Notes on a two-helix binder for a DUF4145 domain-containing protein

The surface covered here belongs to a DUF4145 domain-containing protein from Mycobacteriales, possibly one domain of a longer chain. It is mostly helical. Met46, Leu47, Ala50 and Ala54 give it a greasy strip, Glu27, Glu31 and Glu53 bring negative charge, and Arg42 and Lys57 bring positive charge. Beside the helices, a loop from Gly100 to Pro105 presents Phe102 and Val103, and His40 sits in another loop.

The binding effects described here, like the structures, were computed and not measured in a laboratory.

Target sequence: MRGDQLQWHPSVTETASYPDVPGHIAEAATEAYECDSDQHYRAAIMLARAVIEATAKDKGITTGTLYDKIEALATAGLIRAMIRDAAHGVRELGNEMAHGDFVDPISAEESQLVIRLMGEILNDVYQSPAAVAQAQQAAQARRQGGQQ

The binder is a minibinder of 75 residues. In the starting design, helix 1 laid Leu17, Ile24 and Phe32 along the target, while helix 2 brought Arg44, Lys45, Phe51 and Tyr58. Each mutant below was built on the running best, meaning the best design up to that point.

Starting binder sequence: SRIAALRAELAELEPKLRRTQARIEAMQQDMFENGQSDESDRDRKRELREFARLEKAYLRVAAELRAEEERERNQ

The predicted pose of the binder on its target:
Amino acid sequence: MRGDQLQWHPSVTETASYPDVPGHIAEAATEAYECDSDQHYRAAIMLARAVIEATAKDKGITTGTLYDKIEALATAGLIRAMIRDAAHGVRELGNEMAHGDFVDPISAEESQLVIRLMGEILNDVYQSPAAVAQAQQAAQARRQGGQQ
Amino acid sequence: SRIAALRAELAELEPKLRRTQARIEAMQQDMFENGQSDESDRDRKRELREFARLEKAYLRVAAELRAEEERERNQ
């Protein structure tokens, strides 16, 4: 049983939409998601890696391999340790893609994992901090309205 | 033979796939270093579509080769 039938999915657009993410990064993430849904799994993984690289660059991490960039994101506190560990698993999958035979297809499960990880990275780096800031602003507004 | 023809097709597609992959990776690196423009974005998307087309062709031929090899074994 897959989610395309179950109606508990938000709209496909919301899943492919990345609010609070810089526009050029969000657009690349949407493209990666669309490649996965079109069963173009190598392209999906390639784009997801580009999203991770662009995210690192946006946060001032501009040098090194993808390994180094994932580590730097984690060291900067921008992604949780669990997300860093998962990102390295995905990086290893991407390395297999770059070195491996094209006869060995990328599975839907591998592609979906990479897309999910990309979403988790964007959530940790952009979306959760934006939600926290919004909650803090709402709490501040209530204090001001209630007077000190 | 059919198997030999299919293997030749894969051998022809593989360097095209690797060249397209390398171009996309270079474009991604350039985007990270120098930013993105409407033109560079269109070029990258074109290469991504080409890569997807080549991969589909490769997998289709690989599946046909596997089926042909199985048929020959089962004669």

The first mutant carried two mutations, isoleucine in place of Phe32 on helix 1 and glutamine in place of Leu59 on helix 2. It was far superior by the score and became the running best. Phe32 had rested on the target's Ala50, Glu53 and Ala54; Ile32 met Ala28, Leu47 and Ala50 instead. Residue 59 stayed against Pro105. The binder also shifted on the target, perhaps because the smaller isoleucine allowed a closer fit, but the two mutations were not separated.

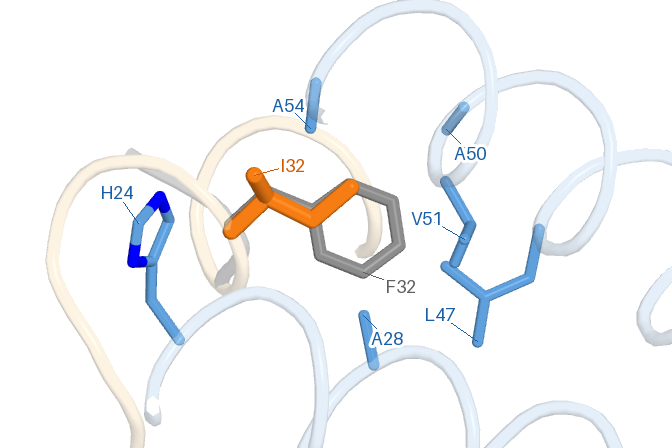
Isoleucine in place of Phe32, with the old side chain gray, the new one orange and the target's His24, Ala28, Leu47, Ala50, Val51 and Ala54 blue; the old binder is laid onto the new pose. These views use one predicted model apiece and draw its polar contacts as dashes; a bond that most other predictions lack is treated as absent in the text.

The next mutant combined asparagine in place of Glu14, valine in place of Arg18, lysine in place of Glu55 and glutamic acid in place of Gln59. Its predicted affinity was far lower, and the running best stood. Glu14 and Arg18 had both lain against the target's Phe102, and both contacts vanished. Glu55 had formed a salt bridge with the target's Arg42, which a positively charged lysine could not keep. Gln59's contact with Pro105 went too. Which loss mattered most cannot be told.

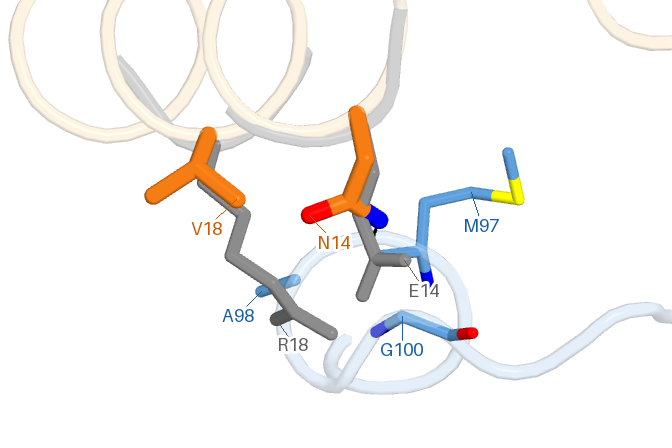
Valine in place of Arg18 and asparagine in place of Glu14, near the target's Met97, Ala98 and Gly100, with the old binder laid onto the new pose.

Isoleucine in place of Leu48, on helix 2, came next. Computed binding stayed about level, so the running best was kept. Leu48 had touched the target's His40; Ile48 touched His40 and Ala43, while Ile32 lost Leu47. The two side chains are similar in size and greasiness, which probably explains the small effect.

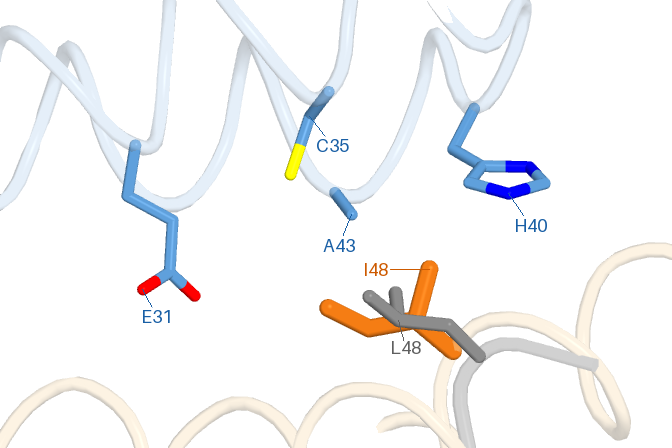
Isoleucine in place of Leu48, near the target's Glu31, Cys35, His40 and Ala43.

Then came valine in place of Asp41, at the start of helix 2. The mutant was favored by the calculation and became the running best. Asp41 had sat near the target's Glu31, two negative charges side by side. Val41 carried no charge and rested against the target's Glu27. Relief from that repulsion is the likely reason.

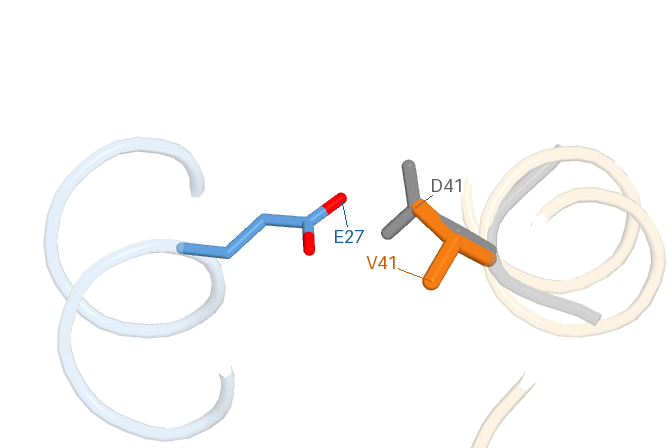
Valine in place of Asp41, near the target's Glu27, with the old binder laid onto the new pose.

Another mutant paired leucine in place of Ile24 with threonine in place of Lys56. It was strongly disfavored by the calculation and was not carried forward. Leu24 still lay on the target's Met46, as Ile24 had, and Lys56 had made only a marginal contact with His40, which threonine lost. Elsewhere, Val41 came away from Glu27 and Arg44 from Leu47. These changes do not clearly account for so large a drop, nor do they say which mutation caused it.

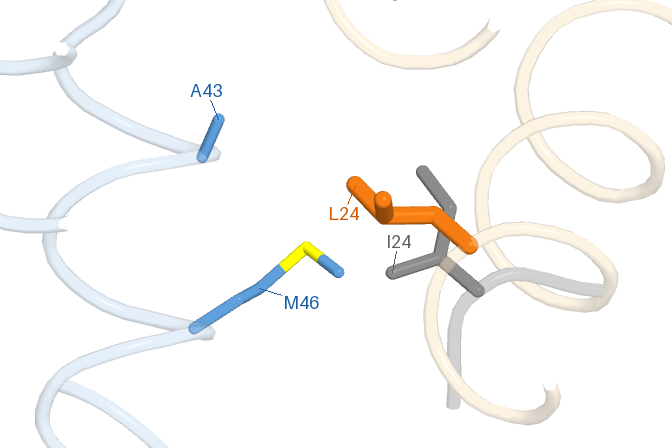
Leucine in place of Ile24, near the target's Ala43 and Met46.

On the same helix, leucine was tried in place of Met31. Computed binding went down sharply, and the running best held. Met31 had made no lasting contact, whereas Leu31 reached the target's Ala28 and Glu31. Yet Gln36 lost His24, Val41 lost Glu27 and Arg44 lost Leu47. The new contacts evidently did not pay for whatever was lost, and the contact list does not fully explain why.

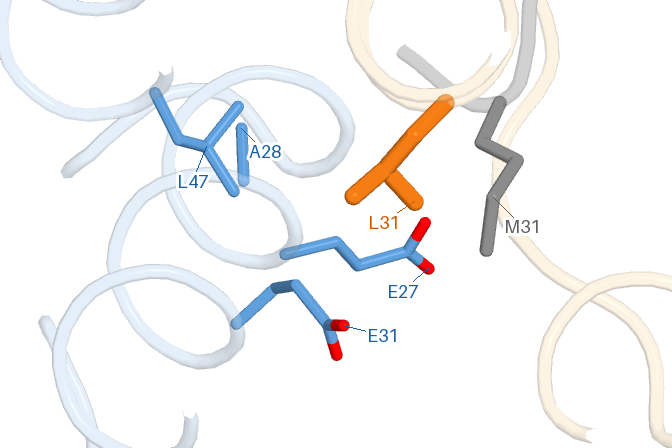
Leucine in place of Met31, near the target's Glu27, Ala28, Glu31 and Leu47, with the old binder laid onto the new pose.

Lysine in place of Arg44 followed, a swap of one positive charge for another. By the score it was far inferior, and the running best remained. The salt bridge with the target's Glu31 survived, but the contact with Leu47 did not. Arginine's broader head group may have served both neighbors at once, which lysine's slimmer chain did not.

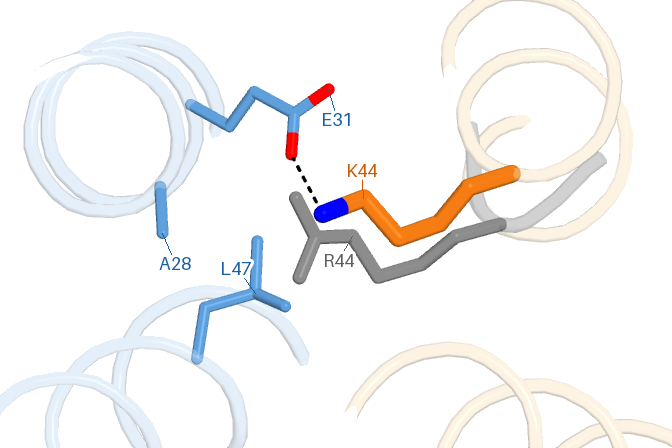
Lysine in place of Arg44, near the target's Ala28, Glu31 and Leu47.

Four mutations then arrived together: leucine in place of Gln36, valine in place of Ala52, methionine in place of Gln59 and histidine in place of Arg66. Predicted affinity was far lower, and the mutant was set aside. Leu36 kept its contact with the target's His24 but lost the hydrogen bond to Glu27. Val52 stayed against His40. Met59 lost the side-chain hydrogen bond to the backbone of Phe102 and made only slight contact with the loop. The two lost hydrogen bonds may have contributed, though the blame cannot be divided.

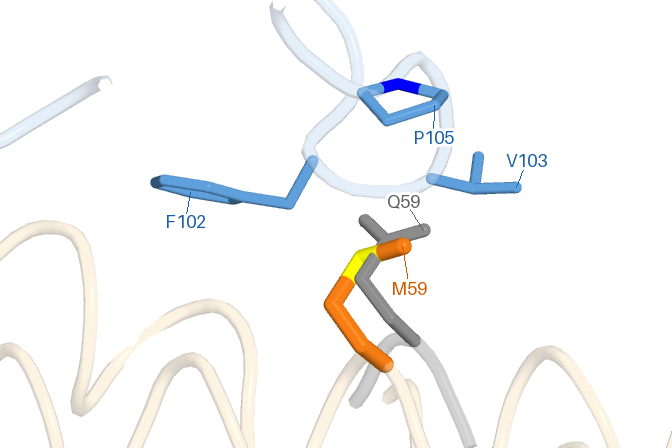
Methionine in place of Gln59, near the target's Phe102, Val103 and Pro105.

Helix 1 was next, with lysine in place of Gln21. This mutant was disfavored by the calculation, and the running best stayed. Lys21 touched the target's Met46, as Gln21 had, and added Phe102. A full positive charge is probably a poor companion for two greasy side chains, even when it touches both.

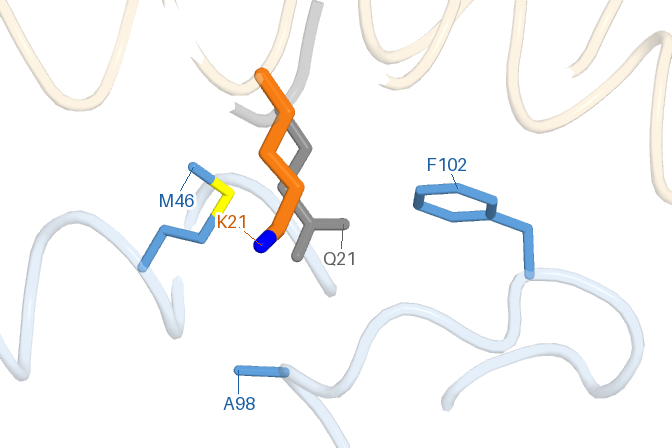
Lysine in place of Gln21, near the target's Met46, Ala98 and Phe102.

Tyrosine in place of Glu33, near the end of helix 1, was inferior by the score and was dropped. In the running best, the backbone of Glu33 had hydrogen-bonded to the target's Lys57. Tyr33 lay against Lys57 without that bond. Its loss, along with glutamic acid's negative charge near a lysine, may be the cause.

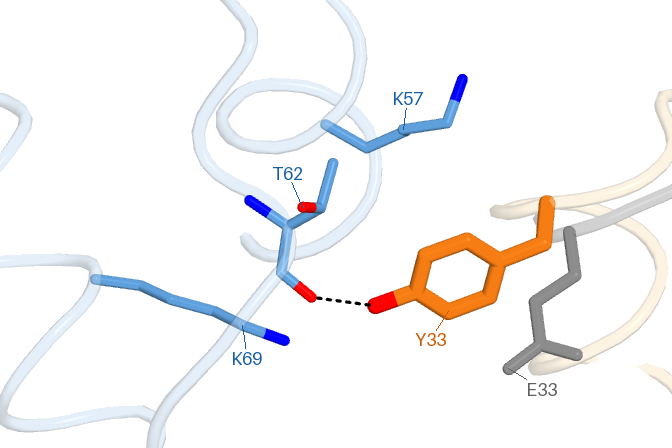
Tyrosine in place of Glu33, near the target's Lys57, Thr62 and Lys69.

Leu17 rested on the target's Phe102, and aspartic acid was put in its place. Computed binding went down by a wide margin, so the running best was unchanged. Asp17 gained a salt bridge with the target's Arg42 and still touched Phe102. The likely cost was a charged group where a greasy one had met an aromatic ring.

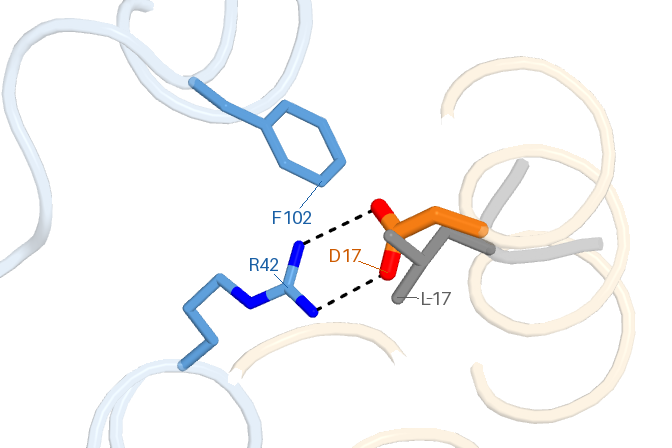
Aspartic acid in place of Leu17, near the target's Arg42 and Phe102.

The same position then received the opposite charge, arginine in place of Leu17. The score again put the mutant far below the running best, which stayed. Arg17 lost Phe102 and sat near Arg42, positive beside positive. Since either charge fared badly here, the loss of a greasy side chain is the simplest shared reason.

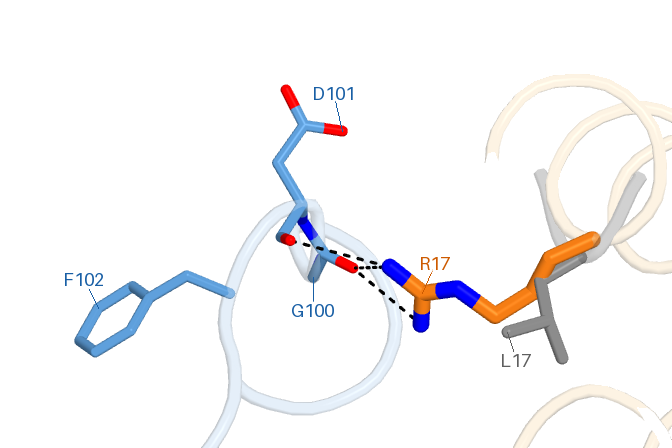
Arginine in place of Leu17, near the target's Gly100, Asp101 and Phe102.

With histidine in place of Gln21, predicted affinity was essentially unchanged, and the running best was retained. His21 kept Met46 and added the target's Ala98. Its ring is polar but need not carry a full charge, which may be why it escaped lysine's penalty.

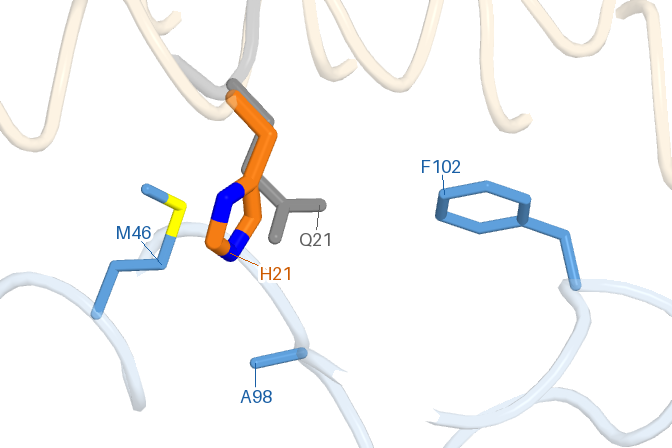
Histidine in place of Gln21, near the target's Met46, Ala98 and Phe102.

Arginine in place of Gln36, in the loop between the helices, was heavily disfavored by the calculation, leaving the running best in place. Arg36 formed a salt bridge with the target's Glu27, replacing a hydrogen bond, but lost His24. Ile32 also lost Lys57, and Val41 lost Glu27. An added salt bridge did not guarantee a gain, and the contacts only partly explain the size of the loss.

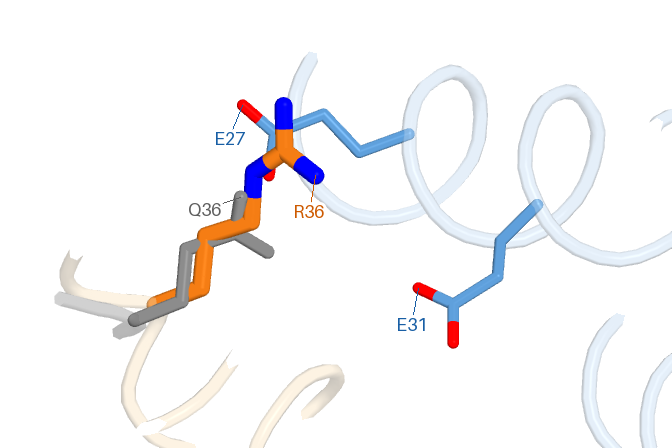
Arginine in place of Gln36, near the target's Glu27 and Glu31, with the old binder laid onto the new pose.

A further mutant combined arginine in place of Glu33, proline in place of Phe51, glutamine in place of Tyr58 and glutamic acid in place of Gln59. It was far inferior by the score and went no further. The computed structure was too uncertain for its contacts to be read. In the running best, Phe51 had touched Arg42, Met46 and Phe102, and Tyr58 had covered Phe102 and Val103. Proline commonly disrupts helices, so it is one suspect among four.

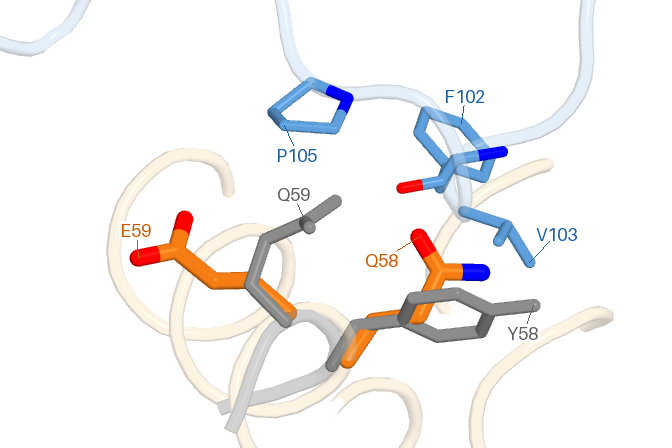
Glutamic acid in place of Gln59 and glutamine in place of Tyr58, near the target's Phe102, Val103 and Pro105, with the mutant laid onto the earlier design's pose.

Next came tyrosine in place of Gln21, asparagine in place of Ala52, phenylalanine in place of Tyr58 and lysine in place of Arg66. Predicted affinity was higher, and this mutant became the running best. Tyr21 covered Met46, Met97 and Ala98, where Gln21 had touched only Met46. Asn52 and Phe58 kept their predecessors' contacts, and residue 66 lost a faint one. The broad aromatic ring at position 21 is a plausible contributor, but the four were never tested apart.

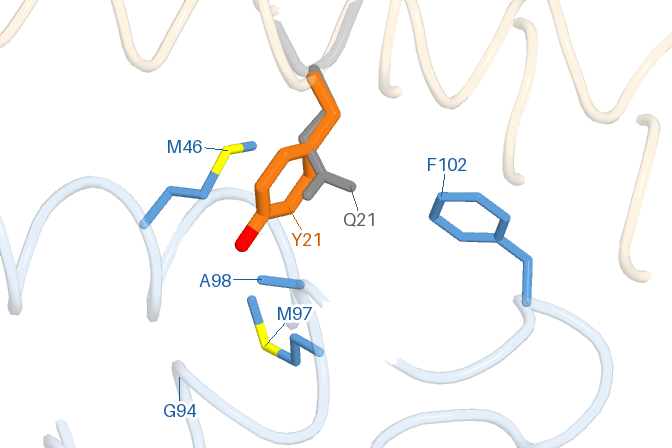
Tyrosine in place of Gln21, near the target's Met46, Gly94, Met97, Ala98 and Phe102.

Arginine in place of Glu50, on helix 2, left computed binding about where it was, and the running best was kept. Neither side chain made a lasting contact with the target, which fits the flat result even though the charge was reversed.

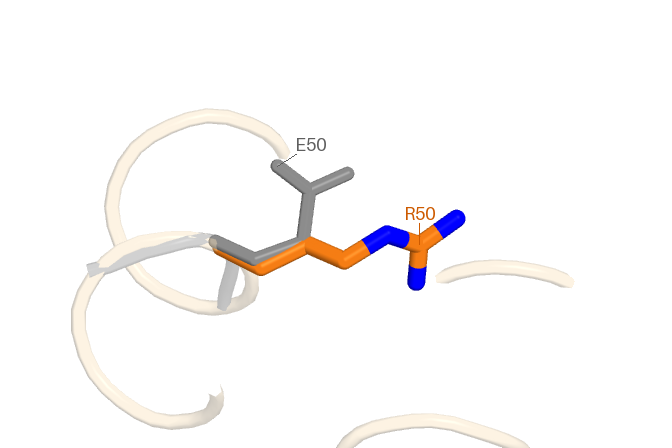
Arginine in place of Glu50, with no target residue close enough to be drawn.

Back on helix 1, leucine replaced Gln28. The mutant was superior by the score and became the running best. Gln28 had touched Ala50 and hydrogen-bonded through its side chain to the backbone of Met46. Leu28 gave up that bond and lay against Met46, Leu47 and Ala50. A greasy side chain probably suits these greasy neighbors better.

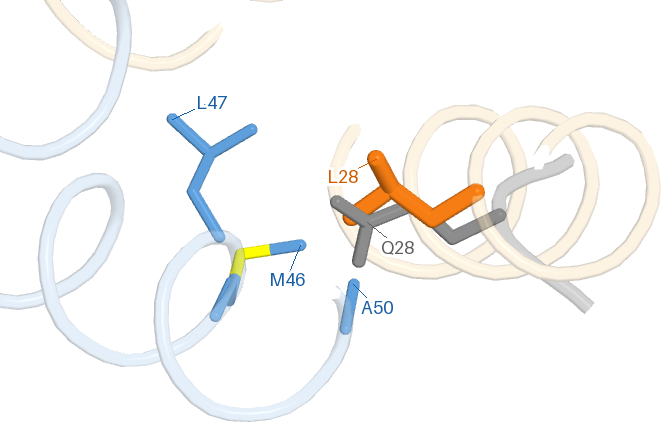
Leucine in place of Gln28, near the target's Met46, Leu47 and Ala50.

Valine in place of Arg18 was then tried alone. The calculation saw no real difference, and the running best stood. Arg18 had lain against Phe102, and the shorter valine only grazed it. That contact was apparently worth little in this design.

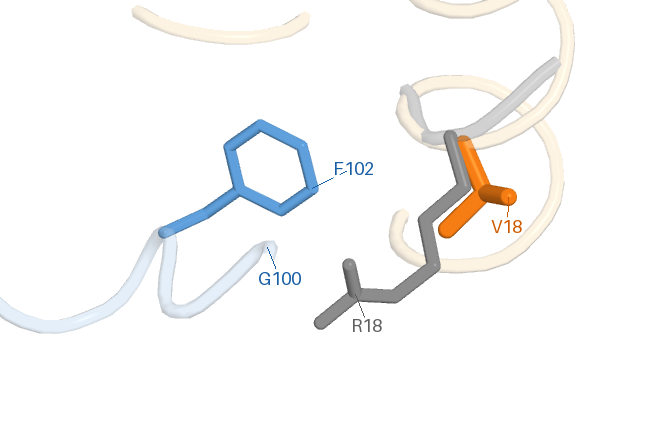
Valine in place of Arg18, near the target's Gly100 and Phe102.

The overall best was therefore the mutant that brought in Leu28, which also carried Tyr21, Ile32, Val41, Asn52, Phe58, Gln59 and Lys66. Its predicted affinity was far higher than that of the starting design.

Best binder sequence: SRIAALRAELAELEPKLRRTYARIEAMLQDMIENGQSDESVRDRKRELREFNRLEKAFQRVAAELKAEEERERNQ

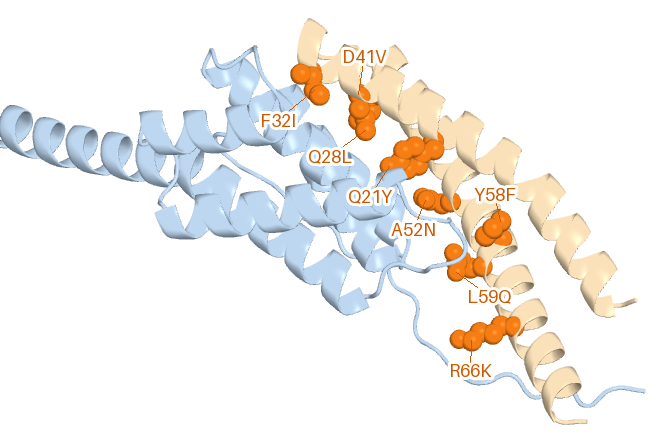
The whole final complex, with the target pale blue, the binder pale orange and the side chains that differ from the start shown as orange spheres.

What does this target want from a binder? Along helix 1, the predictions favored greasy side chains facing the target's Met46, Leu47, Ala50 and Phe102. Leu17 should stay greasy, since both charges failed there, and leucine suited position 28. Position 21 accepted histidine and disfavored lysine; tyrosine arrived there in a successful group. Ile32 also came with a partner, so its own share is unproven. Met31 was best left alone.

On helix 2, the predictions favored an uncharged residue at 41, near the target's acids, and arginine, not lysine, at 44. Lys45 paired with Glu27 and Glu55 with Arg42 in the final model, although Lys45 was never varied and Glu55 only within a group. Phe51 and Phe58 covered Phe102, and Gln59 hydrogen-bonded to its backbone; keeping them is prudent, though their replacements were only tested in groups. Gln36 should be kept over arginine. Positions 18, 48 and 50 tolerated the single changes tried. Above all, avoid placing charge against the greasy patch or like charges together, and do not assume that a new salt bridge or extra contact will improve predicted binding.